Client: My target is a helix-turn-helix transcriptional regulator from Streptomyces: MPDSRHSAPSNSAHIGLVLEQICRQARLTPRTLAHKTGTAPGYVIEVLAGRNFPTRNFTVRCAQACGADTQVLIKIWDDERARATPRAHTSTDNRQSRTEEP

The starting design is a 69-residue minibinder: PSLIDRMIAFHRSVQENAKSERVRMFAYYLRLTLERLKRKGLDSEADLERFRAKERYMVYMAEKEAANQ

How does it sit?

Consultant: No binder here has been made or tested, and every structure and outcome is a prediction. The binder lays its second helix across a mostly helical face of the target. Binder Tyr29 nestles among the target's Val18, Ile22, Val72, Leu73 and Ile76, flanked by binder Met25, Phe26, Tyr28 and Leu32. Around them, the binder makes polar contacts with the target's His14, Glu20, Asp69, Gln71 and Asp79, while its third helix reaches target Gln21.

Client: If Arg36Ser goes into the binder's second helix, is the complex more or less stable?

Consultant: More stable, by prediction. Arginine forms a salt bridge with target Asp69, hydrogen bonds to Gln71 and leans on Val72. Serine keeps only a hydrogen bond to Asp69, so lost contacts hardly explain the gain; perhaps a small side chain lets the helix settle better. This variant becomes the current lead.

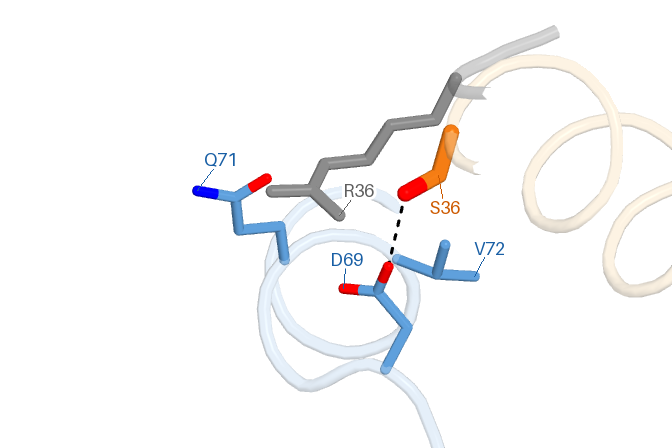
Arg36Ser beside target Asp69, Gln71 and Val72, with the old side chain gray, the new one orange and target residues blue. These views use one predicted model apiece and draw its polar contacts as dashes; some don't hold up in repeat predictions, and the text doesn't count them.

Client: True or false: Leu32Asn with Lys54Leu would outperform the current lead.

Consultant: False, it is predicted to bind far worse, with no reliable placement on the target. Binder Leu32 normally rests against the target's Val72, Lys75 and Ile76, whereas Lys54, on the third helix, only grazes target Gln25. Putting a polar amide on that greasy patch is the likelier problem, though the changes come together.

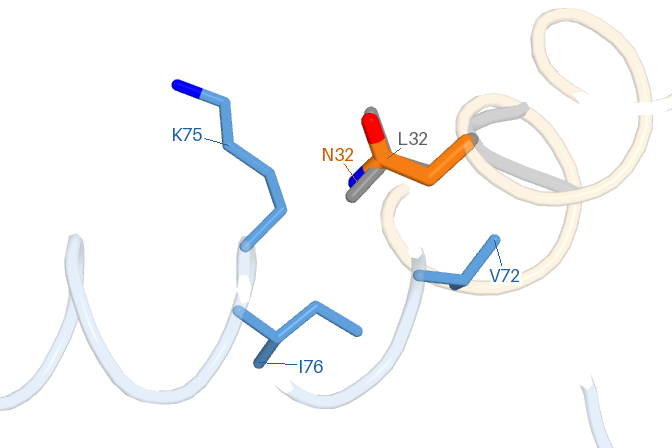
Leu32Asn laid onto the earlier design's pose, near target Val72, Lys75 and Ile76.

Client: Rank Tyr28Trp plus Tyr29Phe against the current lead.

Consultant: The lead is expected to bind far more strongly, and the variant finds no convincing pose. Tryptophan adds bulk where binder Tyr28 covers target Ile76 and hydrogen bonds to Asp79. Phenylalanine removes a hydroxyl from the central ring. This pair alone cannot tell us which matters.

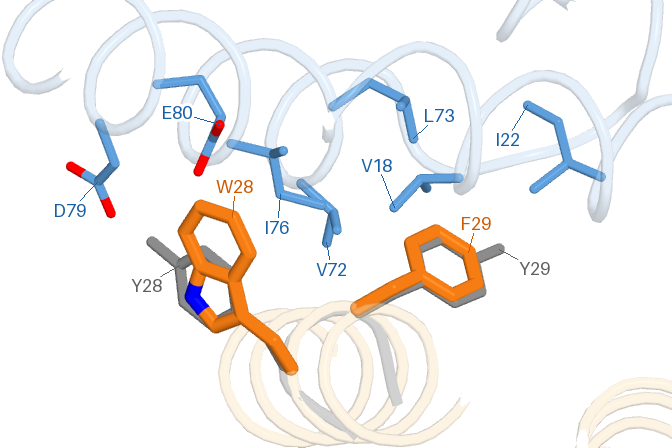
Tyr28Trp and Tyr29Phe with target Val18, Ile22, Val72, Leu73, Ile76, Asp79 and Glu80.

Client: Would Ser36Val make the complex more or less stable?

Consultant: Far less stable in the prediction, which loses any dependable pose. Valine is small too, but it is branched and cannot replace serine's hydrogen bond to target Asp69. Small size alone seems insufficient.

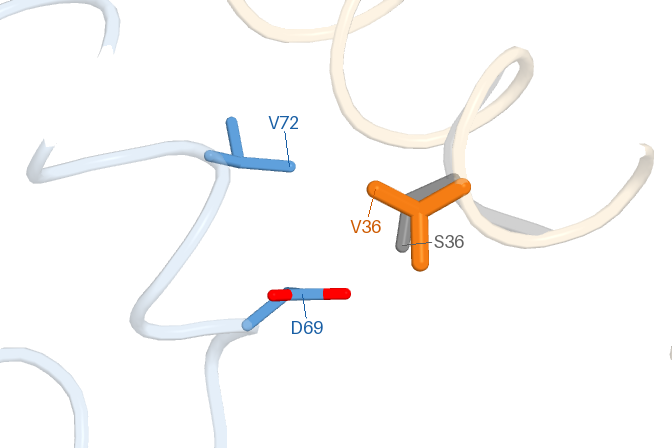
Ser36Val laid onto the earlier design's pose, near target Asp69 and Val72.

Client: True or false: Tyr28Leu would beat the current lead.

Consultant: False, predicted binding is far weaker and the docking becomes uncertain. Leucine could plausibly cover target Ile76, but it has nothing to offer Asp79. That suggests the position needs a polar tip as well.

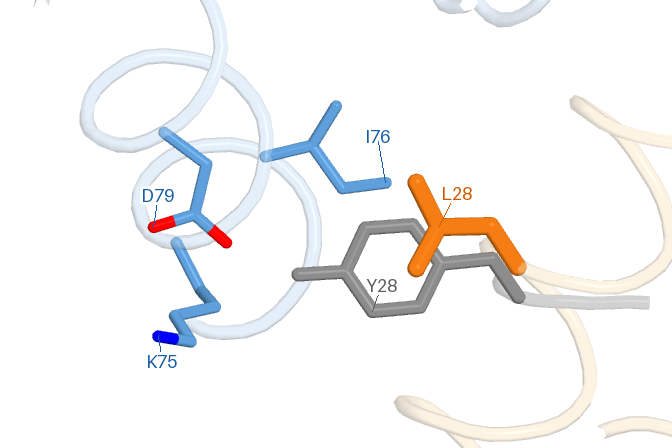
Tyr28Leu with target Lys75, Ile76 and Asp79.

Client: Which binds more strongly, the current lead or a variant with Tyr28Lys, Tyr57Phe and Tyr60Glu?

Consultant: The variant is predicted to be stronger and takes over as lead. Binder Lys28 lays its carbon chain on target Ile76 and forms a salt bridge with Asp79. On the third helix, Phe57 meets target Gln25 as tyrosine does, and position 60 has no lasting contact either way. Binder Glu21 also picks up target Asn11, while Leu32 leaves target Lys75. The salt bridge is an appealing explanation, but it isn't isolated.

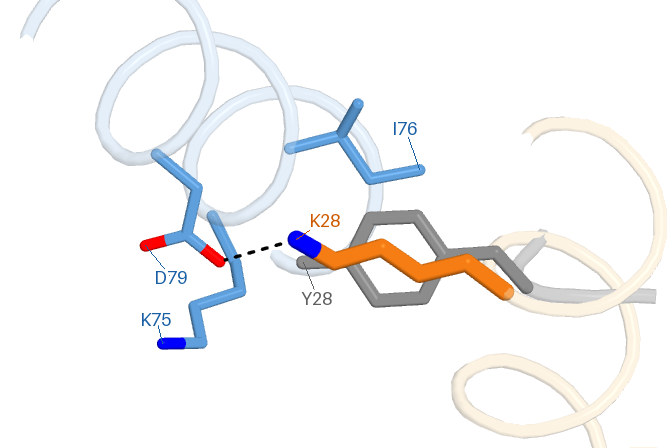
Tyr28Lys with target Lys75, Ile76 and Asp79.

Client: With Glu21Ser and Lys40His, is the complex more or less stable?

Consultant: Less stable, as modelled. Binder Ser21 trades contact with target Asn11 for a hydrogen bond to His14. Binder Lys40 has a salt bridge with target Asp69, which the shorter, mostly neutral histidine loses. That loss may be the cost, though either change could contribute.

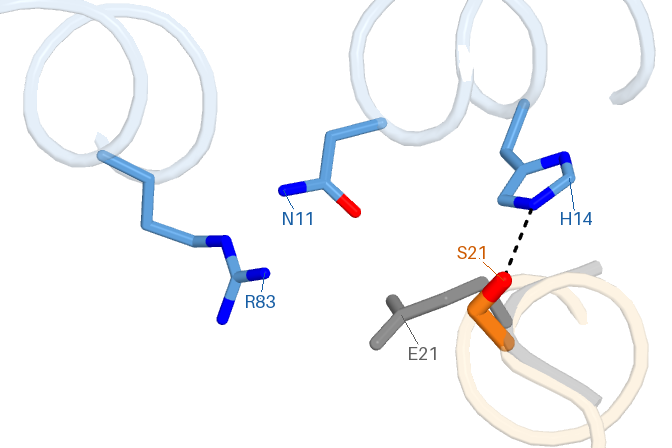
Glu21Ser with target Asn11, His14 and Arg83.

Client: True or false: Leu32His would outperform the current lead.

Consultant: False, it is expected to fall far behind. Leucine touches the target's Val72 and Ile76; histidine touches Lys75 and Ile76, abandoning Val72. Binder Met25 also slips off target Ile76. A polar ring appears to fit this hydrophobic surface poorly.

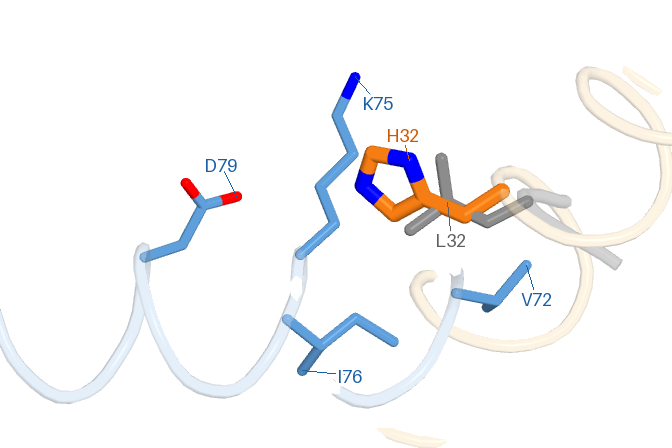
Leu32His with target Val72, Lys75, Ile76 and Asp79.

Client: How does Met25Ala rank against the current lead?

Consultant: The lead has far stronger predicted binding. Binder Met25 spans the target's His14, Val18, Ile76 and Glu80, while alanine reaches only His14. A new salt bridge from binder Arg22 to target Glu20 doesn't compensate. Methionine's long, flexible chain probably fills space that a methyl group leaves empty.

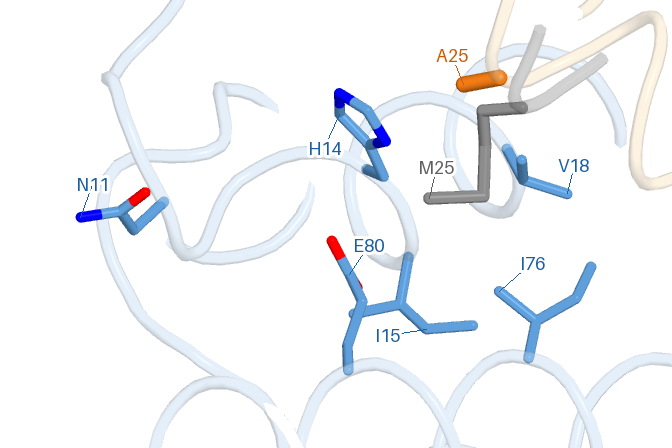
Met25Ala with target Asn11, His14, Ile15, Val18, Ile76 and Glu80.

Client: Does Leu32Trp leave the complex more or less stable?

Consultant: The prediction is less stable. Tryptophan reaches the target's Lys75, Ile76 and Asp79 but misses Val72, and binder Met25 again loses target Ile76. Its greater hydrophobicity may explain why it fares less badly than histidine, yet leucine's shape seems the better match.

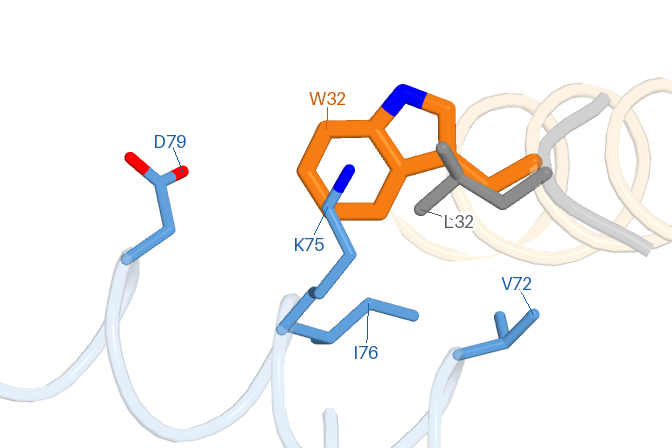
Leu32Trp with target Val72, Lys75, Ile76 and Asp79.

Client: True or false: Lys40Asn with Lys54Arg would improve on the current lead.

Consultant: False, it is predicted to underperform. Binder Arg54 lies against target Gln25 just as lysine does, while Asn40 gives up the salt bridge to target Asp69. This echoes the variant carrying Lys40His and suggests the charge is useful, though neither isolates it.

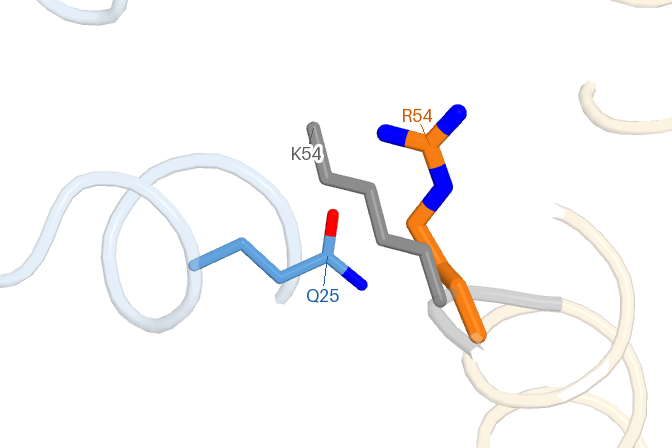
Lys54Arg with target Gln25.

Client: Rank Phe26Met plus Ser36Asn against the current lead.

Consultant: The lead comes out far ahead in predicted binding. Binder Phe26 covers the target's Leu17, Val18 and Gln21, but methionine retains only Gln21. Binder Asn36 hydrogen bonds to target Asp69 and Gln71, yet the bridge from binder Lys40 to Asp69 disappears. Lost hydrophobic cover and competition around Asp69 are both plausible causes.

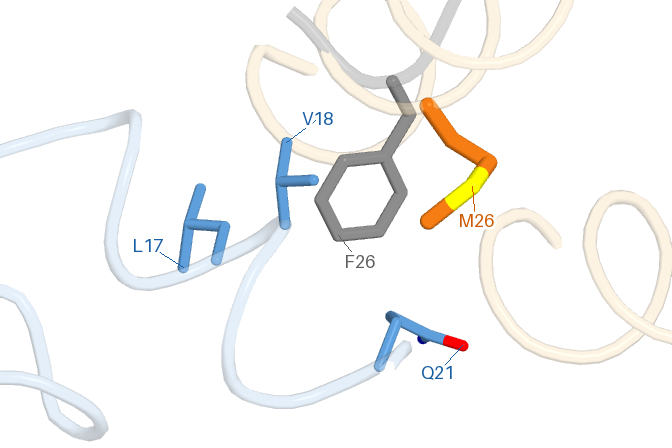
Phe26Met with target Leu17, Val18 and Gln21.

Client: If Lys28Glu and Lys40Met go in, is the complex more or less stable?

Consultant: Far less stable by prediction, with no trustworthy pose. Both binder lysines lose their charge pairing, with target Asp79 and Asp69 respectively. Glutamate would also bring a negative charge toward Asp79, so repulsion may add to the damage.

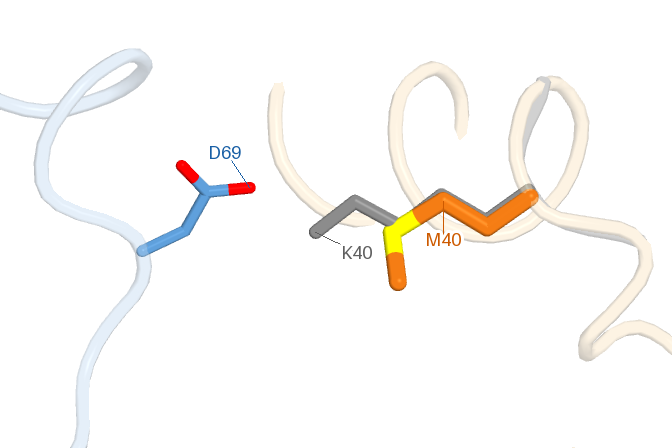
Lys40Met laid onto the earlier design's pose, near target Asp69.

Client: True or false: Phe26Leu, Tyr29Ile and Met61Ser together would outperform the current lead.

Consultant: False, the modelled binding is far weaker. Binder Leu26 loses target Leu17 and Val18, and Ile29 keeps only Val18 from the tyrosine's hydrophobic pocket. On the third helix, Ser61 leaves target Gln21 and just brushes Arg24. The blame can't be divided, but smaller aliphatic groups apparently cover less than the rings do.

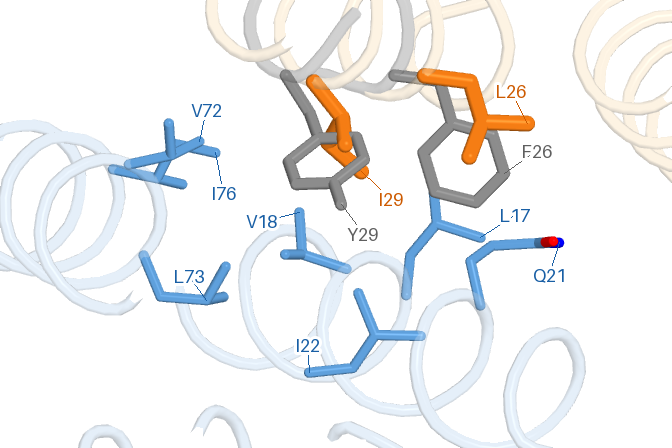
Tyr29Ile and Phe26Leu with target Leu17, Val18, Gln21, Ile22, Val72, Leu73 and Ile76.

Client: Which binds more strongly, Lys28Asn or the current lead?

Consultant: The lead, by a wide predicted margin. Asparagine loses the salt bridge to target Asp79 and scarcely reaches Ile76, which binder Met25 also leaves. Polarity without length seems to serve neither of lysine's roles.

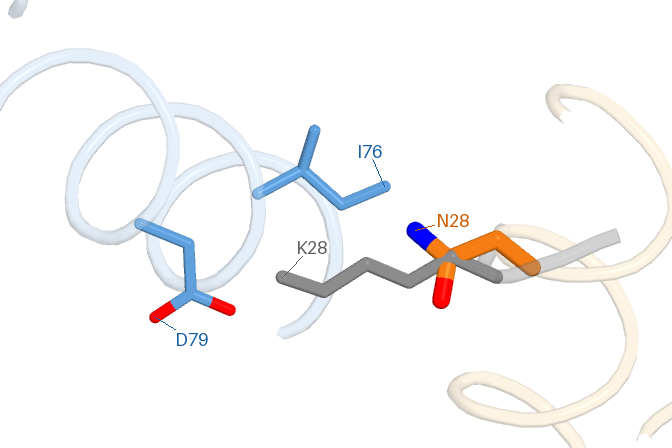
Lys28Asn with target Ile76 and Asp79.

Client: Would Ser36Asp make the complex more or less stable?

Consultant: Far less stable, as computed. Serine's hydrogen bond to target Asp69 gives way to two carboxylates side by side, which would be expected to repel each other.

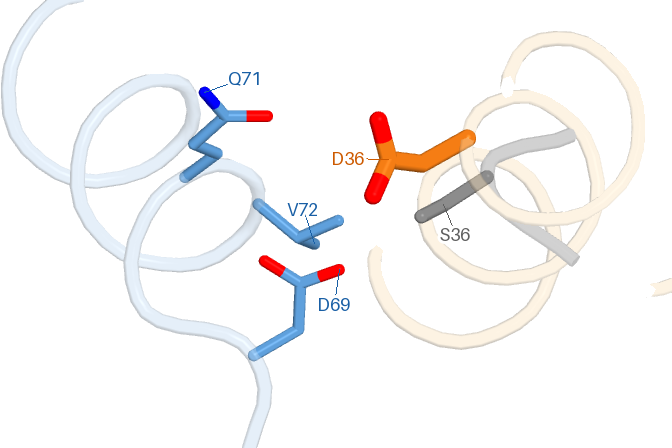
Ser36Asp with target Asp69, Gln71 and Val72.

Client: True or false: Lys28His would beat the current lead.

Consultant: False, its predicted binding is weaker. Histidine still rests on target Ile76 but makes no salt bridge with Asp79. Keeping one of lysine's two roles may be why it suffers less than asparagine.

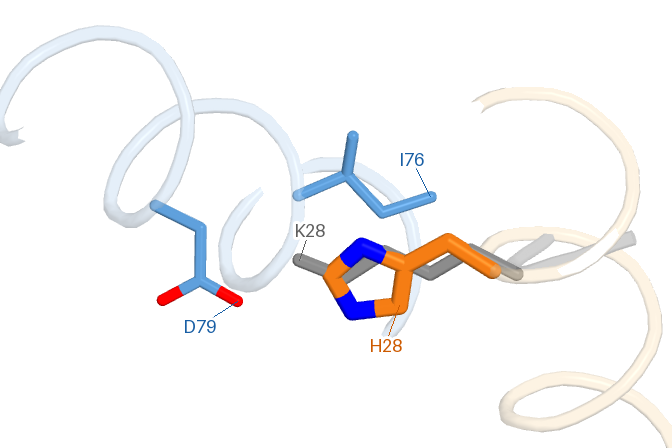
Lys28His with target Ile76 and Asp79.

Client: Rank Glu55Asn plus Phe57Asp against the current lead.

Consultant: The variant is predicted to be far stronger and becomes the lead. On the binder's third helix, Glu55 has no persistent target contact, whereas Asn55 hydrogen bonds to target Gln25. Binder Asp57 gives up phenylalanine's contact with Gln25 and only skims Gln21. Binder Lys54 gains a hydrogen bond to the backbone of target Gly67, and binder Glu21 gains one to His14. The third helix may be settling into a better polar fit, but neither change can take the credit alone.

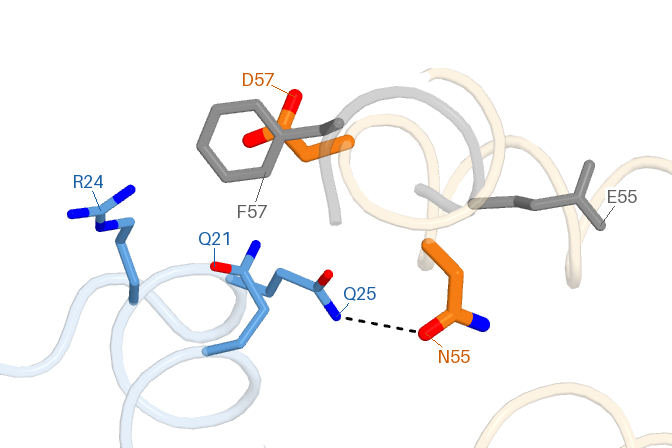
Phe57Asp and Glu55Asn with target Gln21, Arg24 and Gln25.

Client: With Glu21Ala and Tyr29Phe, is the complex more or less stable?

Consultant: About equally stable in the prediction, so the lead stays. Binder Ala21 still touches target His14, without the hydrogen bond. Binder Phe29 keeps the tyrosine's contacts with target Val18, Ile22, Ala68, Val72, Leu73 and Ile76, so the ring seems to matter more than the hydroxyl. That casts suspicion on Tyr28Trp in the earlier pairing, although the background differs.

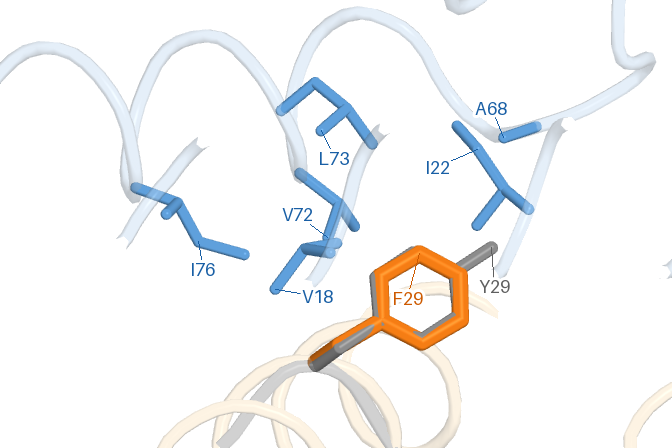
Tyr29Phe with target Val18, Ile22, Ala68, Val72, Leu73 and Ile76.

Client: Which design comes out best overall?

Consultant: The one carrying Tyr28Lys, Arg36Ser, Glu55Asn, Tyr57Asp and Tyr60Glu relative to the start. It has a confidently modelled interface and far better predicted binding than the starting design: PSLIDRMIAFHRSVQENAKSERVRMFAKYLRLTLESLKRKGLDSEADLERFRAKNRDMVEMAEKEAANQ

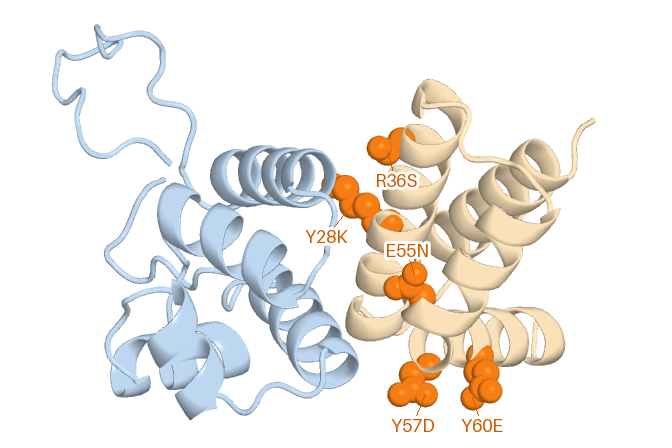
The whole final complex, with the target pale blue, the binder pale orange and side chains that differ from the start as orange spheres.

Client: So what does this target want from a binder?

Consultant: The predictions favor a helix that fills the hydrophobic patch around target Val18, Ile22, Val72, Leu73 and Ile76. On the binder, that means an aromatic ring at 29, long methionine at 25, leucine at 32 and probably phenylalanine at 26.

At the acidic rim, they favor lysine at binder position 28, covering target Ile76 and pairing with Asp79, and serine at 36, apparently aided by Lys40, facing target Asp69. On the third helix they favor Asn55 and Asp57 as a pair, with hydrogen bonds from Asn55 to target Gln25 and from Lys54 to the backbone of target Gly67. Binder position 21 looks more forgiving.

They disfavor shrinking the central hydrophobic side chains, putting polar or oversized groups at 32, and using residues at 28 that cannot engage target Asp79. At 36 they disfavor valine, and they argue against an acidic side chain facing either of the target's aspartates, Asp69 or Asp79.